# Sequence changes in a minibinder against an ABM domain-containing protein

The target is an ABM domain-containing protein: MKRKYPMLNLFVLIFISFTMVETANAQHNDRKFRIAKIQVYPQYLEEYKAALAEHAKDAVLLEPGVLALQAVYDKSNPRNVTVFEVYANEEAYQIHLKTKHFLKYKNGTLKMVKSLDLVEVAPIGIEIKNVLSKQ

The starting binder is: MTEEEIKQLLEEAMIRVDEYLKNGGSVEDAEKLEEELEPVLEIVEEYIDNNGASSDLQERFDRLILIYYYLFSQ

Structure prediction before any mutation:
């Protein structure tokens, strides 16, 4: 059974033209944050990195509800990959899981992954400069 | 159910996963696969909770859990 999303607050939509700051704050409070911790088999490491980079680019480009999908690997243990994910809300996350680029990534990389740990997290602070947020 | 019947359920599930991947893995096919795998995981989990598992059974179950979790993001 797919997760049910929280309802988008219709009240926020009605007041968009009058209170942009309050609308922005409401969207921040509804955001969904996840960390994916992935261990990759060594023989697939370069292929996996390429697939994940393509997926991250497609997700952010094609989905307004994917606010960040940022992937890094541990330089001391490159098979250990961490992905920080930010979605506008639960509905945006559920939409993400049904996209063709998500399935292409998951189907194509299944053989490469030794383990996955998905951690829902809460933000302490989310700050980014414009140079890192360029399109 | 016996441990051998449980291992057979897991083997059949892995065959369906392989077929899904070879056939392109559309959104509709992914939803169908998720529905097919859920009861297998439940049956095997219940068996293991009640009876324990050989190392081979546990390894097969862990692999299917990883596949389910990775493909469908529990």
């Amino acid at each position: 059974m797919k997760r049910k999303y929280p309802m988008l607050n219709l009240f926020v939509l009605i007041f968009i033209s009058f209170t942009m700051v309050e609308t922005a704050n409401a969207q921040h409070n509804d955001r969904k944050f996840r960390i994916a911790k992935i261990q990759v088999y060594p023989q697939y490491l370069e292929e996996y990195k390429a697939a994940l980079a393509e997926h991250a680019k497609d997700a952010v480009l094609l989905e307004p509800g994917v606010l960040a999908l940022q992937a890094v690997y541990d330089k001391s243990n490159p098979r250990n990959v961490t992905v920080f994910e930010v979605y506008a809300n639960e509905e945006a996350y559920q939409i993400h899981l049904k996209t063709k680029h998500f399935l292409k990534y998951k189907n194509g990389t299944l053989k490469m992954v030794k383990s996955l740990d998905l951690v829902e997290v809460a933000p302490i602070g989310i700050e980014i400069k414009n140079v890192l947020s360029k399109q | 159910m016996t441990e051998e019947e449980i291992k057979q359920l897991l083997e059949e599930a892995m065959i369906r996963v392989d077929e899904y991947l070879k056939n392109g893995g559309s959104v509709e096919d992914a939803e169908k696969l998720e529905e097919e795998l859920e009861p297998v995981l439940e049956i095997v989990e219940e068996y293991i909770d009640n009876n324990g598992a050989s190392s081979d059974l546990q390894e097969r179950f862990d692999r299917l859990i990883l596949i389910y979790y990775y493909l469908f993001s529990q």

All structures and all effects of sequence changes described here are computed predictions, not measurements.

1. The substitutions I65K and L66M, placed together in the starting binder, are predicted to favor binding. Both lie in helix 3, where position 65 makes no lasting target contact before or after. L66 rests against target S115 and L116, and the longer, flexible methionine also reaches V113. Binder R63 gains a hydrogen bond to the backbone of that valine, and binder V27 meets target K98. The added reach may explain the gain, although neither substitution is tested alone. This variant becomes the baseline.

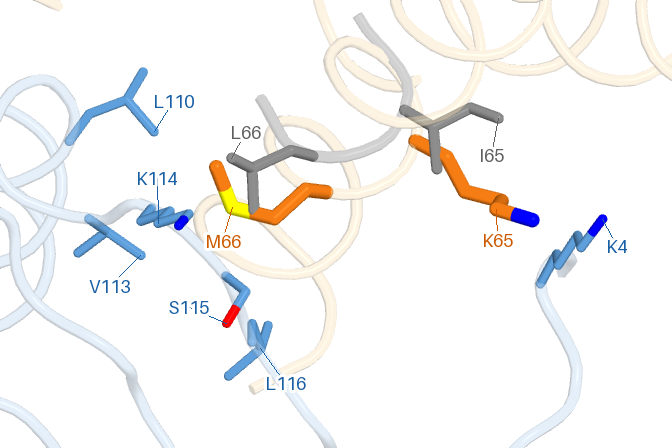
L66M and I65K near target V113, S115 and L116, with old side chains in gray, new ones in orange and target residues in blue. These views use one predicted model apiece and draw its polar contacts as dashes; the text goes by what most predictions agree on, which may be fewer bonds.

2. Introduce Y68V and Y70F, and the result is a predicted decline in binding. In helix 3, phenylalanine keeps the packing of Y70 against target K106, L110, V113 and L116, but the hydrogen bond to T109 and the backbone bond to K106 disappear. Position 68 has no steady target contact, though valine, a poor helix former, could unsettle the binder there. Either substitution could be responsible, and neither is kept.

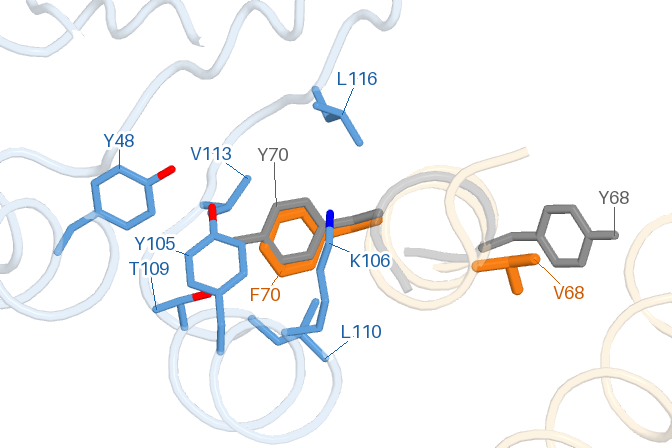
Y70F and Y68V, with target K106, T109, L110, V113 and L116.

3. There is reason to expect that A30V weakens binding. This helix 2 position only grazes target L103 with either side chain, so the added bulk buys no packing. Elsewhere, binder E31 loses a salt bridge to target K98, and binder Y69 replaces M66 against target L116 while bonding to the backbone of L118. The local contacts do not explain the decline, and A30 stays.

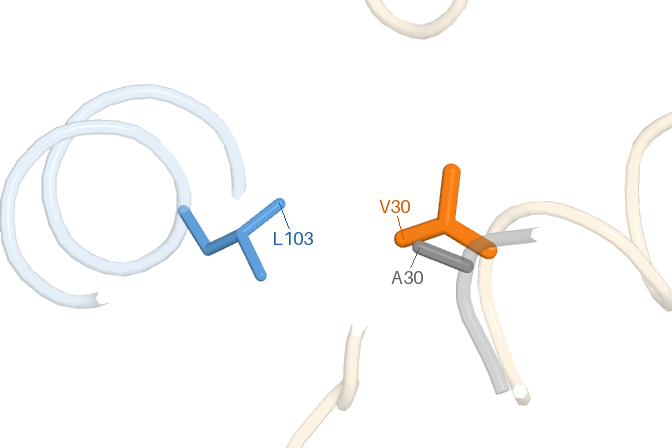
A30V beside target L103.

4. Relative to the baseline, L21I is predicted to be detrimental to binding. L21, in helix 1, lies against target N107, and isoleucine touches L110 as well. However, binder E31, M66 and Y69 shift as in the preceding variant. Branching close to the backbone may alter how the helices sit, outweighing the added contact. L21 is retained.

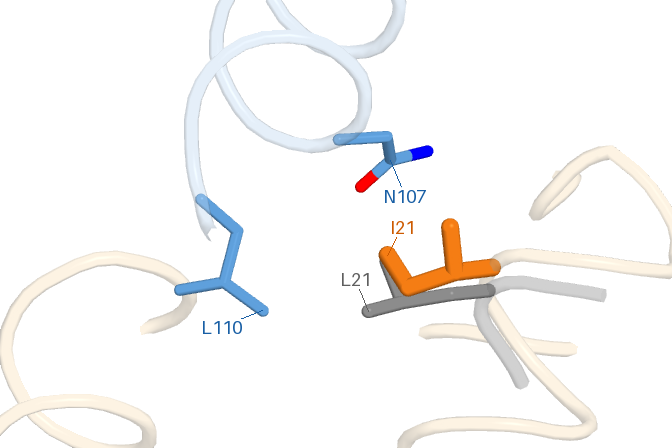
L21I with target N107 and L110.

5. When placed in the baseline, Y20N and S26K appear unfavorable to modelled binding. Y20, in helix 1, both presses against target N107 and hydrogen-bonds to it, whereas the shorter asparagine scarcely reaches it. Loop position 26 only brushes target L103 as serine or lysine. The lost tyrosine contacts are the more plausible cause, though the pair is not separated. Both are discarded.

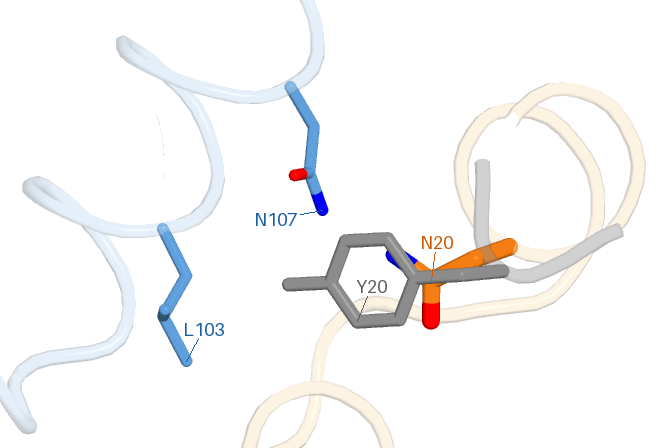
Y20N with target L103 and N107.

6. Introducing Y70H brings a drop in predicted binding. Histidine keeps the hydrogen bond to target T109 and adds others to the backbone of K106 and L110, but no longer reaches L116. Binder M66 lets go of target V113 and S115, and binder R63 loses its bond to V113, although the binder's terminal Q74 gains contacts. Extra hydrogen bonds apparently cannot compensate for a smaller, more polar ring in this largely nonpolar site. The baseline keeps Y70.

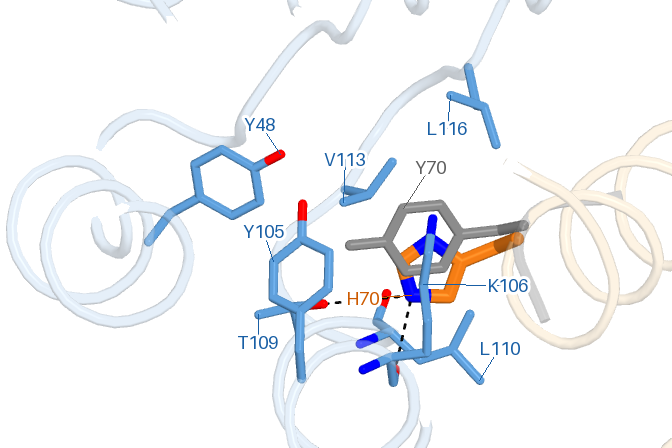
Y70H among target K106, T109, L110, V113 and L116.

7. G24D and E42M together are expected to make binding weaker. Neither position, in a loop and in helix 2 respectively, holds a target contact before or after, and binder Y69 again replaces M66 against target L116. The contacts give no clear cause, though glycine may allow a turn that aspartate strains. The pair is dropped.

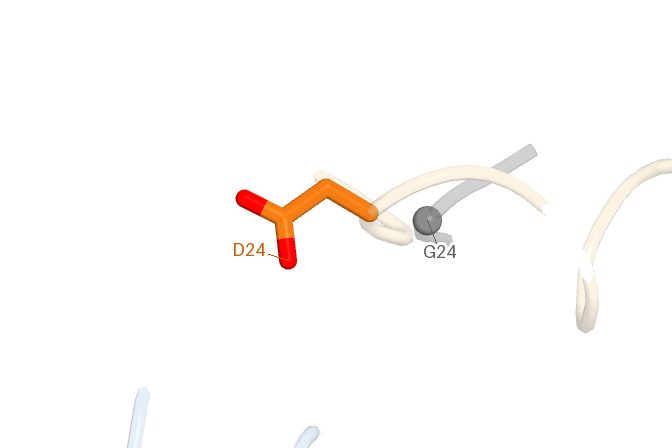
G24D, with no target residue near enough to be drawn.

8. Compared with the baseline, Y69Q is predicted to benefit binding. Both side chains at this helix 3 position merely skim target L116 and L118, and the only other change is the loss of a backbone hydrogen bond from binder Q74 to target Y93. These contacts do not account for the gain. Since Y69 takes the place of M66 in several poorer variants, removing the ring might discourage a competing arrangement. Y69Q joins the baseline.

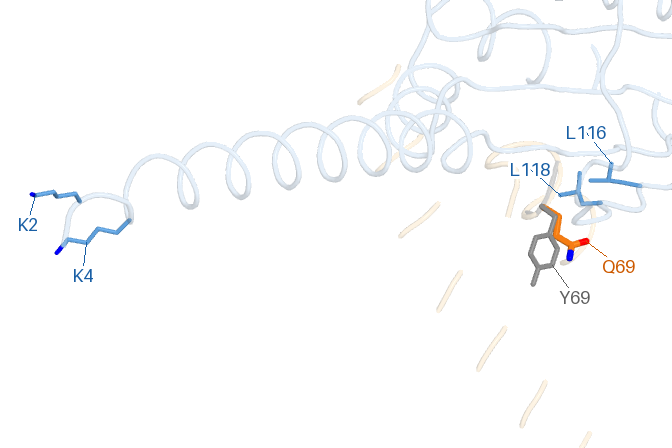
Y69Q near target K2, K4, L116 and L118.

9. In this new baseline, V27M and Q74E are computed to be favorable to binding. Q74, at the binder's C terminus, hardly touches target L118. Glutamate instead settles against target H55, E85, H96 and F102, hydrogen-bonding to both histidines and, through its backbone, to R34 and Y93. The backbone bond of binder S73 moves from target Y93 to K106. In helix 2, M27 keeps the contact with target K98 and trades L103 for T99. Histidines are good partners for a carboxylate and may offset the nearby like charge of target E85, but the share of each substitution is unknown. Both are carried forward.

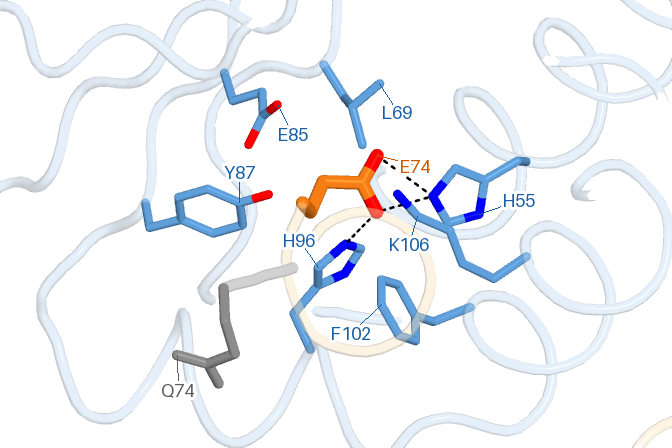
Q74E, with the old binder laid onto the new pose, near target H55, E85, H96 and F102.

10. Introduce L71I, and predicted binding falls. L71, in helix 3, packs against target K106 and L110, while isoleucine makes only glancing contact with them and with F102 and N107. Binder A30 gains a contact with target L103. Because the two isomers are similarly hydrophobic, the loss points to shape. L71 stays.

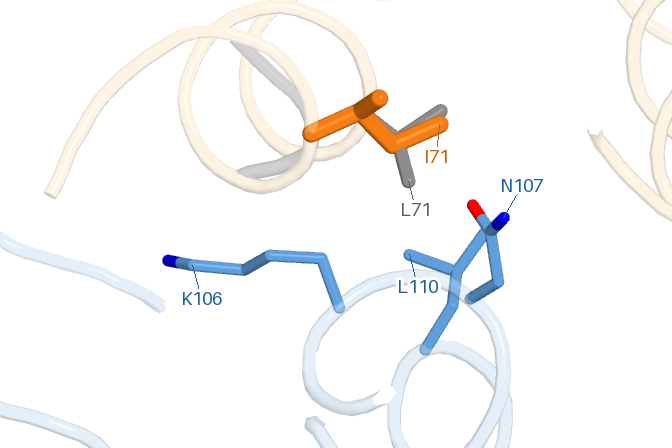
L71I with target K106, N107 and L110.

11. There is reason to expect that E34D with Y70K makes binding far weaker. The variant cannot be placed reliably on the target, so its contacts are unknown. In the baseline, E34 of helix 2 only brushes target R3, whereas Y70 lies among target L110, V113 and L116. Putting a charge in place of that ring is the likelier cause, though it is not isolated. Neither substitution is kept.

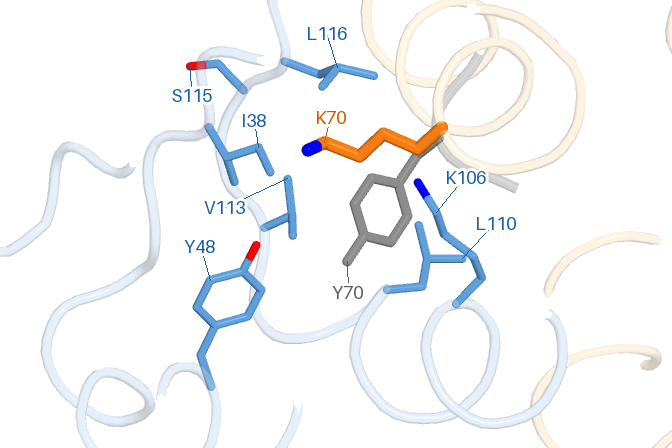
Y70K, laid onto the earlier design's pose, with target K106, L110, V113 and L116.

12. Y70F alone is predicted to be roughly neutral for binding. Phenylalanine preserves the packing and the backbone bond to target K106, giving up only the hydrogen bond to T109. The ring therefore seems to matter more than its hydroxyl. This casts suspicion on Y68V in variant 2, although the baseline has since changed. Y70 remains.

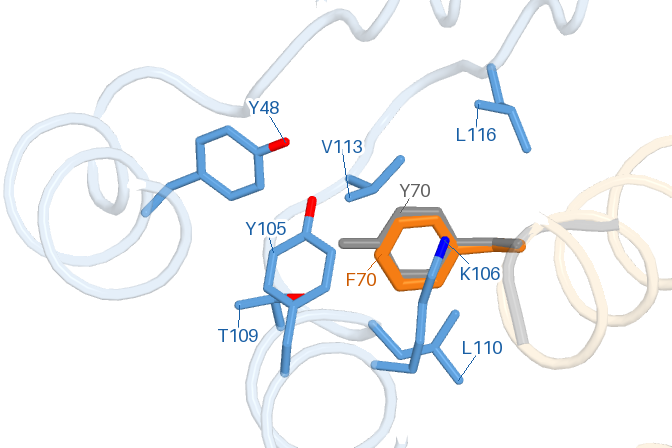
Y70F among target K106, T109, L110, V113 and L116.

13. Placed together in the baseline, L71Q and F72M seem unfavorable to computed binding. Glutamine still lies against target K106 and L110 and adds a hydrogen bond to N107. Its helix 3 neighbor, position 72, remains at the fringe of target L97 and loses a faint contact with F102. Binder E74 exchanges its bond to target H96 for a salt bridge with K106. A polar amide may serve less well than leucine here, but F72M could also contribute. The baseline stands.

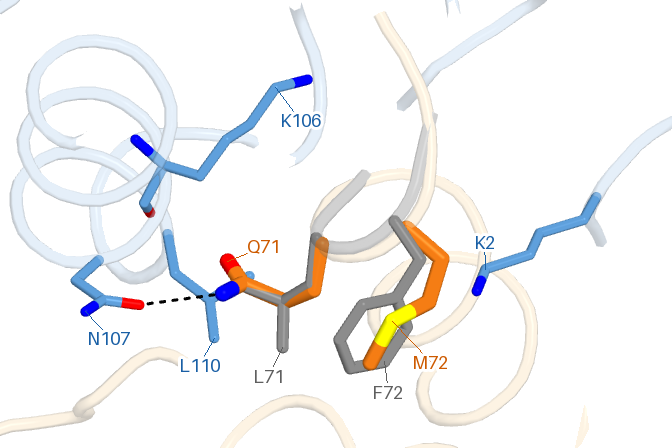
L71Q and F72M with target K106, N107 and L110.

14. Introducing E31L gives essentially no shift in predicted binding. In this baseline, neither glutamate nor leucine at this helix 2 position holds a target contact. The salt bridge to target K98 seen earlier is thus no longer there to lose. Binder M27 slips off target T99 at no evident cost. The substitution is not adopted.

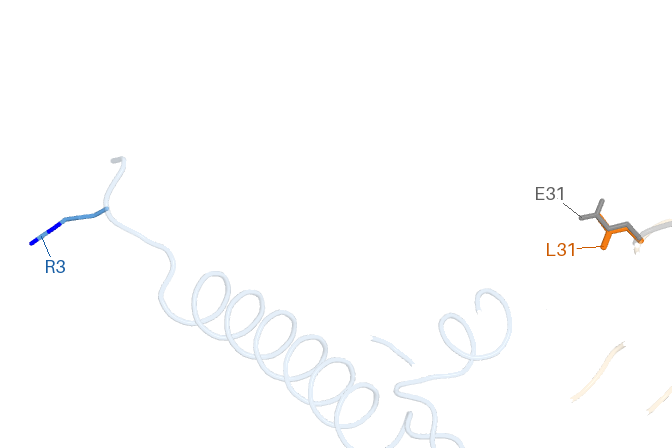
E31L near target R3.

15. M66Y and E74F are expected to weaken binding greatly. Y66 bonds to the backbone of target V113 but gives up methionine's packing across V113, S115 and L116. F74 leaves the polar site around target H55 and H96 to rest on L118. Binder R63, L71 and S73 lose contacts too. Bulky rings appear to disrupt two parts of the interface at once, so the blame cannot be divided. Both are rejected.

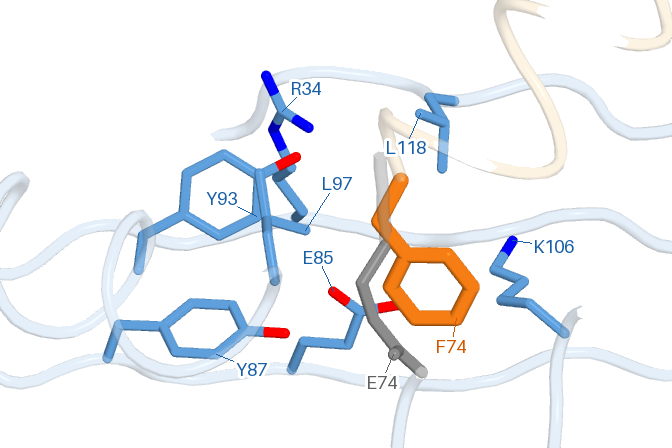
E74F with target R34, E85, Y93 and L118.

16. Relative to the baseline, L21M with L71R is predicted to be strongly detrimental. M21 keeps its contact with target N107 and adds L110. R71 hydrogen-bonds to N107 but abandons leucine's packing on target K106 and L110, and binder G25 loses its backbone bond to N107. Binder E74 gains a salt bridge with K106. A long cation probably suits the surface beside this lysine poorly, though L21M may share the cost. Both leucines stay.

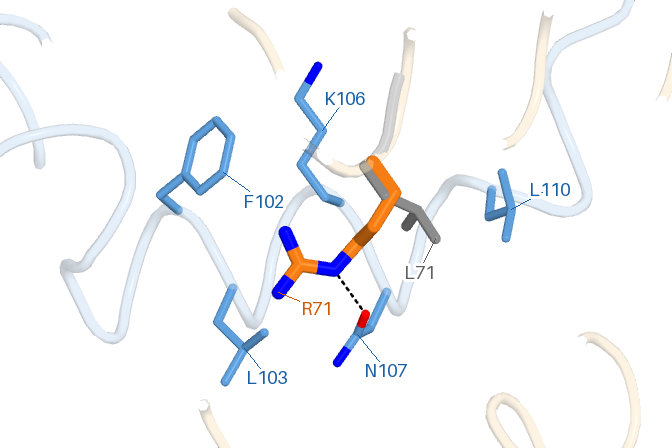
L71R near target F102, L103, K106, N107 and L110.

17. L71H and E74M, when placed in the baseline, are modelled as highly unfavorable to binding. H71 maintains packing against target K106 and L110 and bonds to N107. M74 moves to target A36, L116 and L118, forfeiting glutamate's hydrogen bonds, and binder S73 loses its backbone bond to K106. As in variant 15, a large decline accompanies loss of the terminal polar network, which suggests its importance without isolating it. The baseline is unchanged.

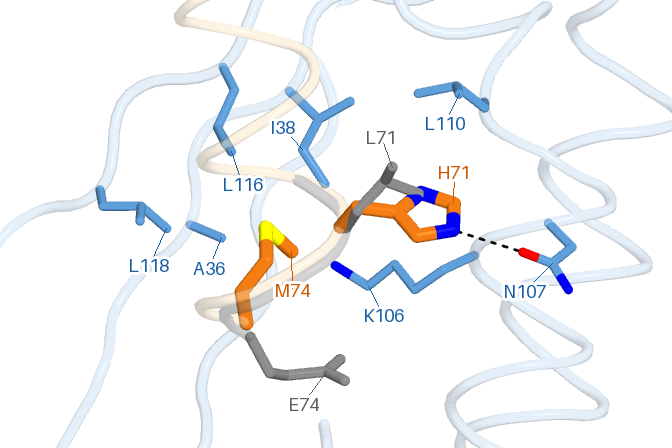
E74M and L71H with target A36, K106, N107, L110, L116 and L118.

18. Introduce Y70L, and what follows is a steep fall in predicted binding. Leucine still touches target K106, L110, V113 and L116, but loses T109 and the backbone bond to K106. Binder S73 and E74 also lose their bonds to target K106 and H55, respectively. Since phenylalanine is tolerated and histidine is not, the site seems to need a large, mostly nonpolar ring, which may also help position the binder's tail. Y70 is kept.

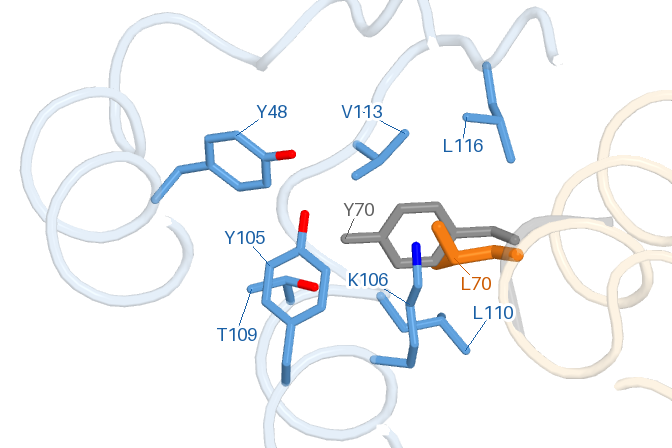
Y70L among target K106, T109, L110, V113 and L116.

The best design is variant 9, which carries V27M, I65K, L66M, Y69Q and Q74E and is predicted to bind far better than the starting binder. Its sequence is: MTEEEIKQLLEEAMIRVDEYLKNGGSMEDAEKLEEELEPVLEIVEEYIDNNGASSDLQERFDRLKMIYQYLFSE

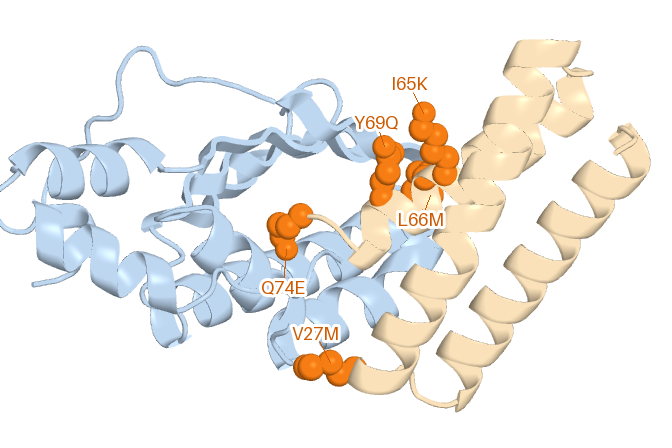
The final complex, with the target in pale blue, the binder in pale orange and side chains that differ from the start as orange spheres.

The predictions favor an interface carried by the end of the binder's helix 3 and its tail. Position 70 calls for tyrosine or phenylalanine against target K106, T109, L110, V113 and L116, and position 71 for leucine against K106 and L110. On the evidence of paired substitutions, they also favor a flexible methionine at 66 across target V113, S115 and L116, and glutamate at 74 bonding to target H55 and H96. Binder Y20, L21 and G25 lend support around target N107, and glutamine is preferred to tyrosine at the peripheral position 69.

They disfavor smaller or charged side chains at binder position 70, isoleucine at 21 or 71, and valine at 30. With less certainty, they also disfavor polar residues at 71 and hydrophobic ones at 74. Around positions 70 and 71, preserving nonpolar fit appears to be worth more than adding a hydrogen bond.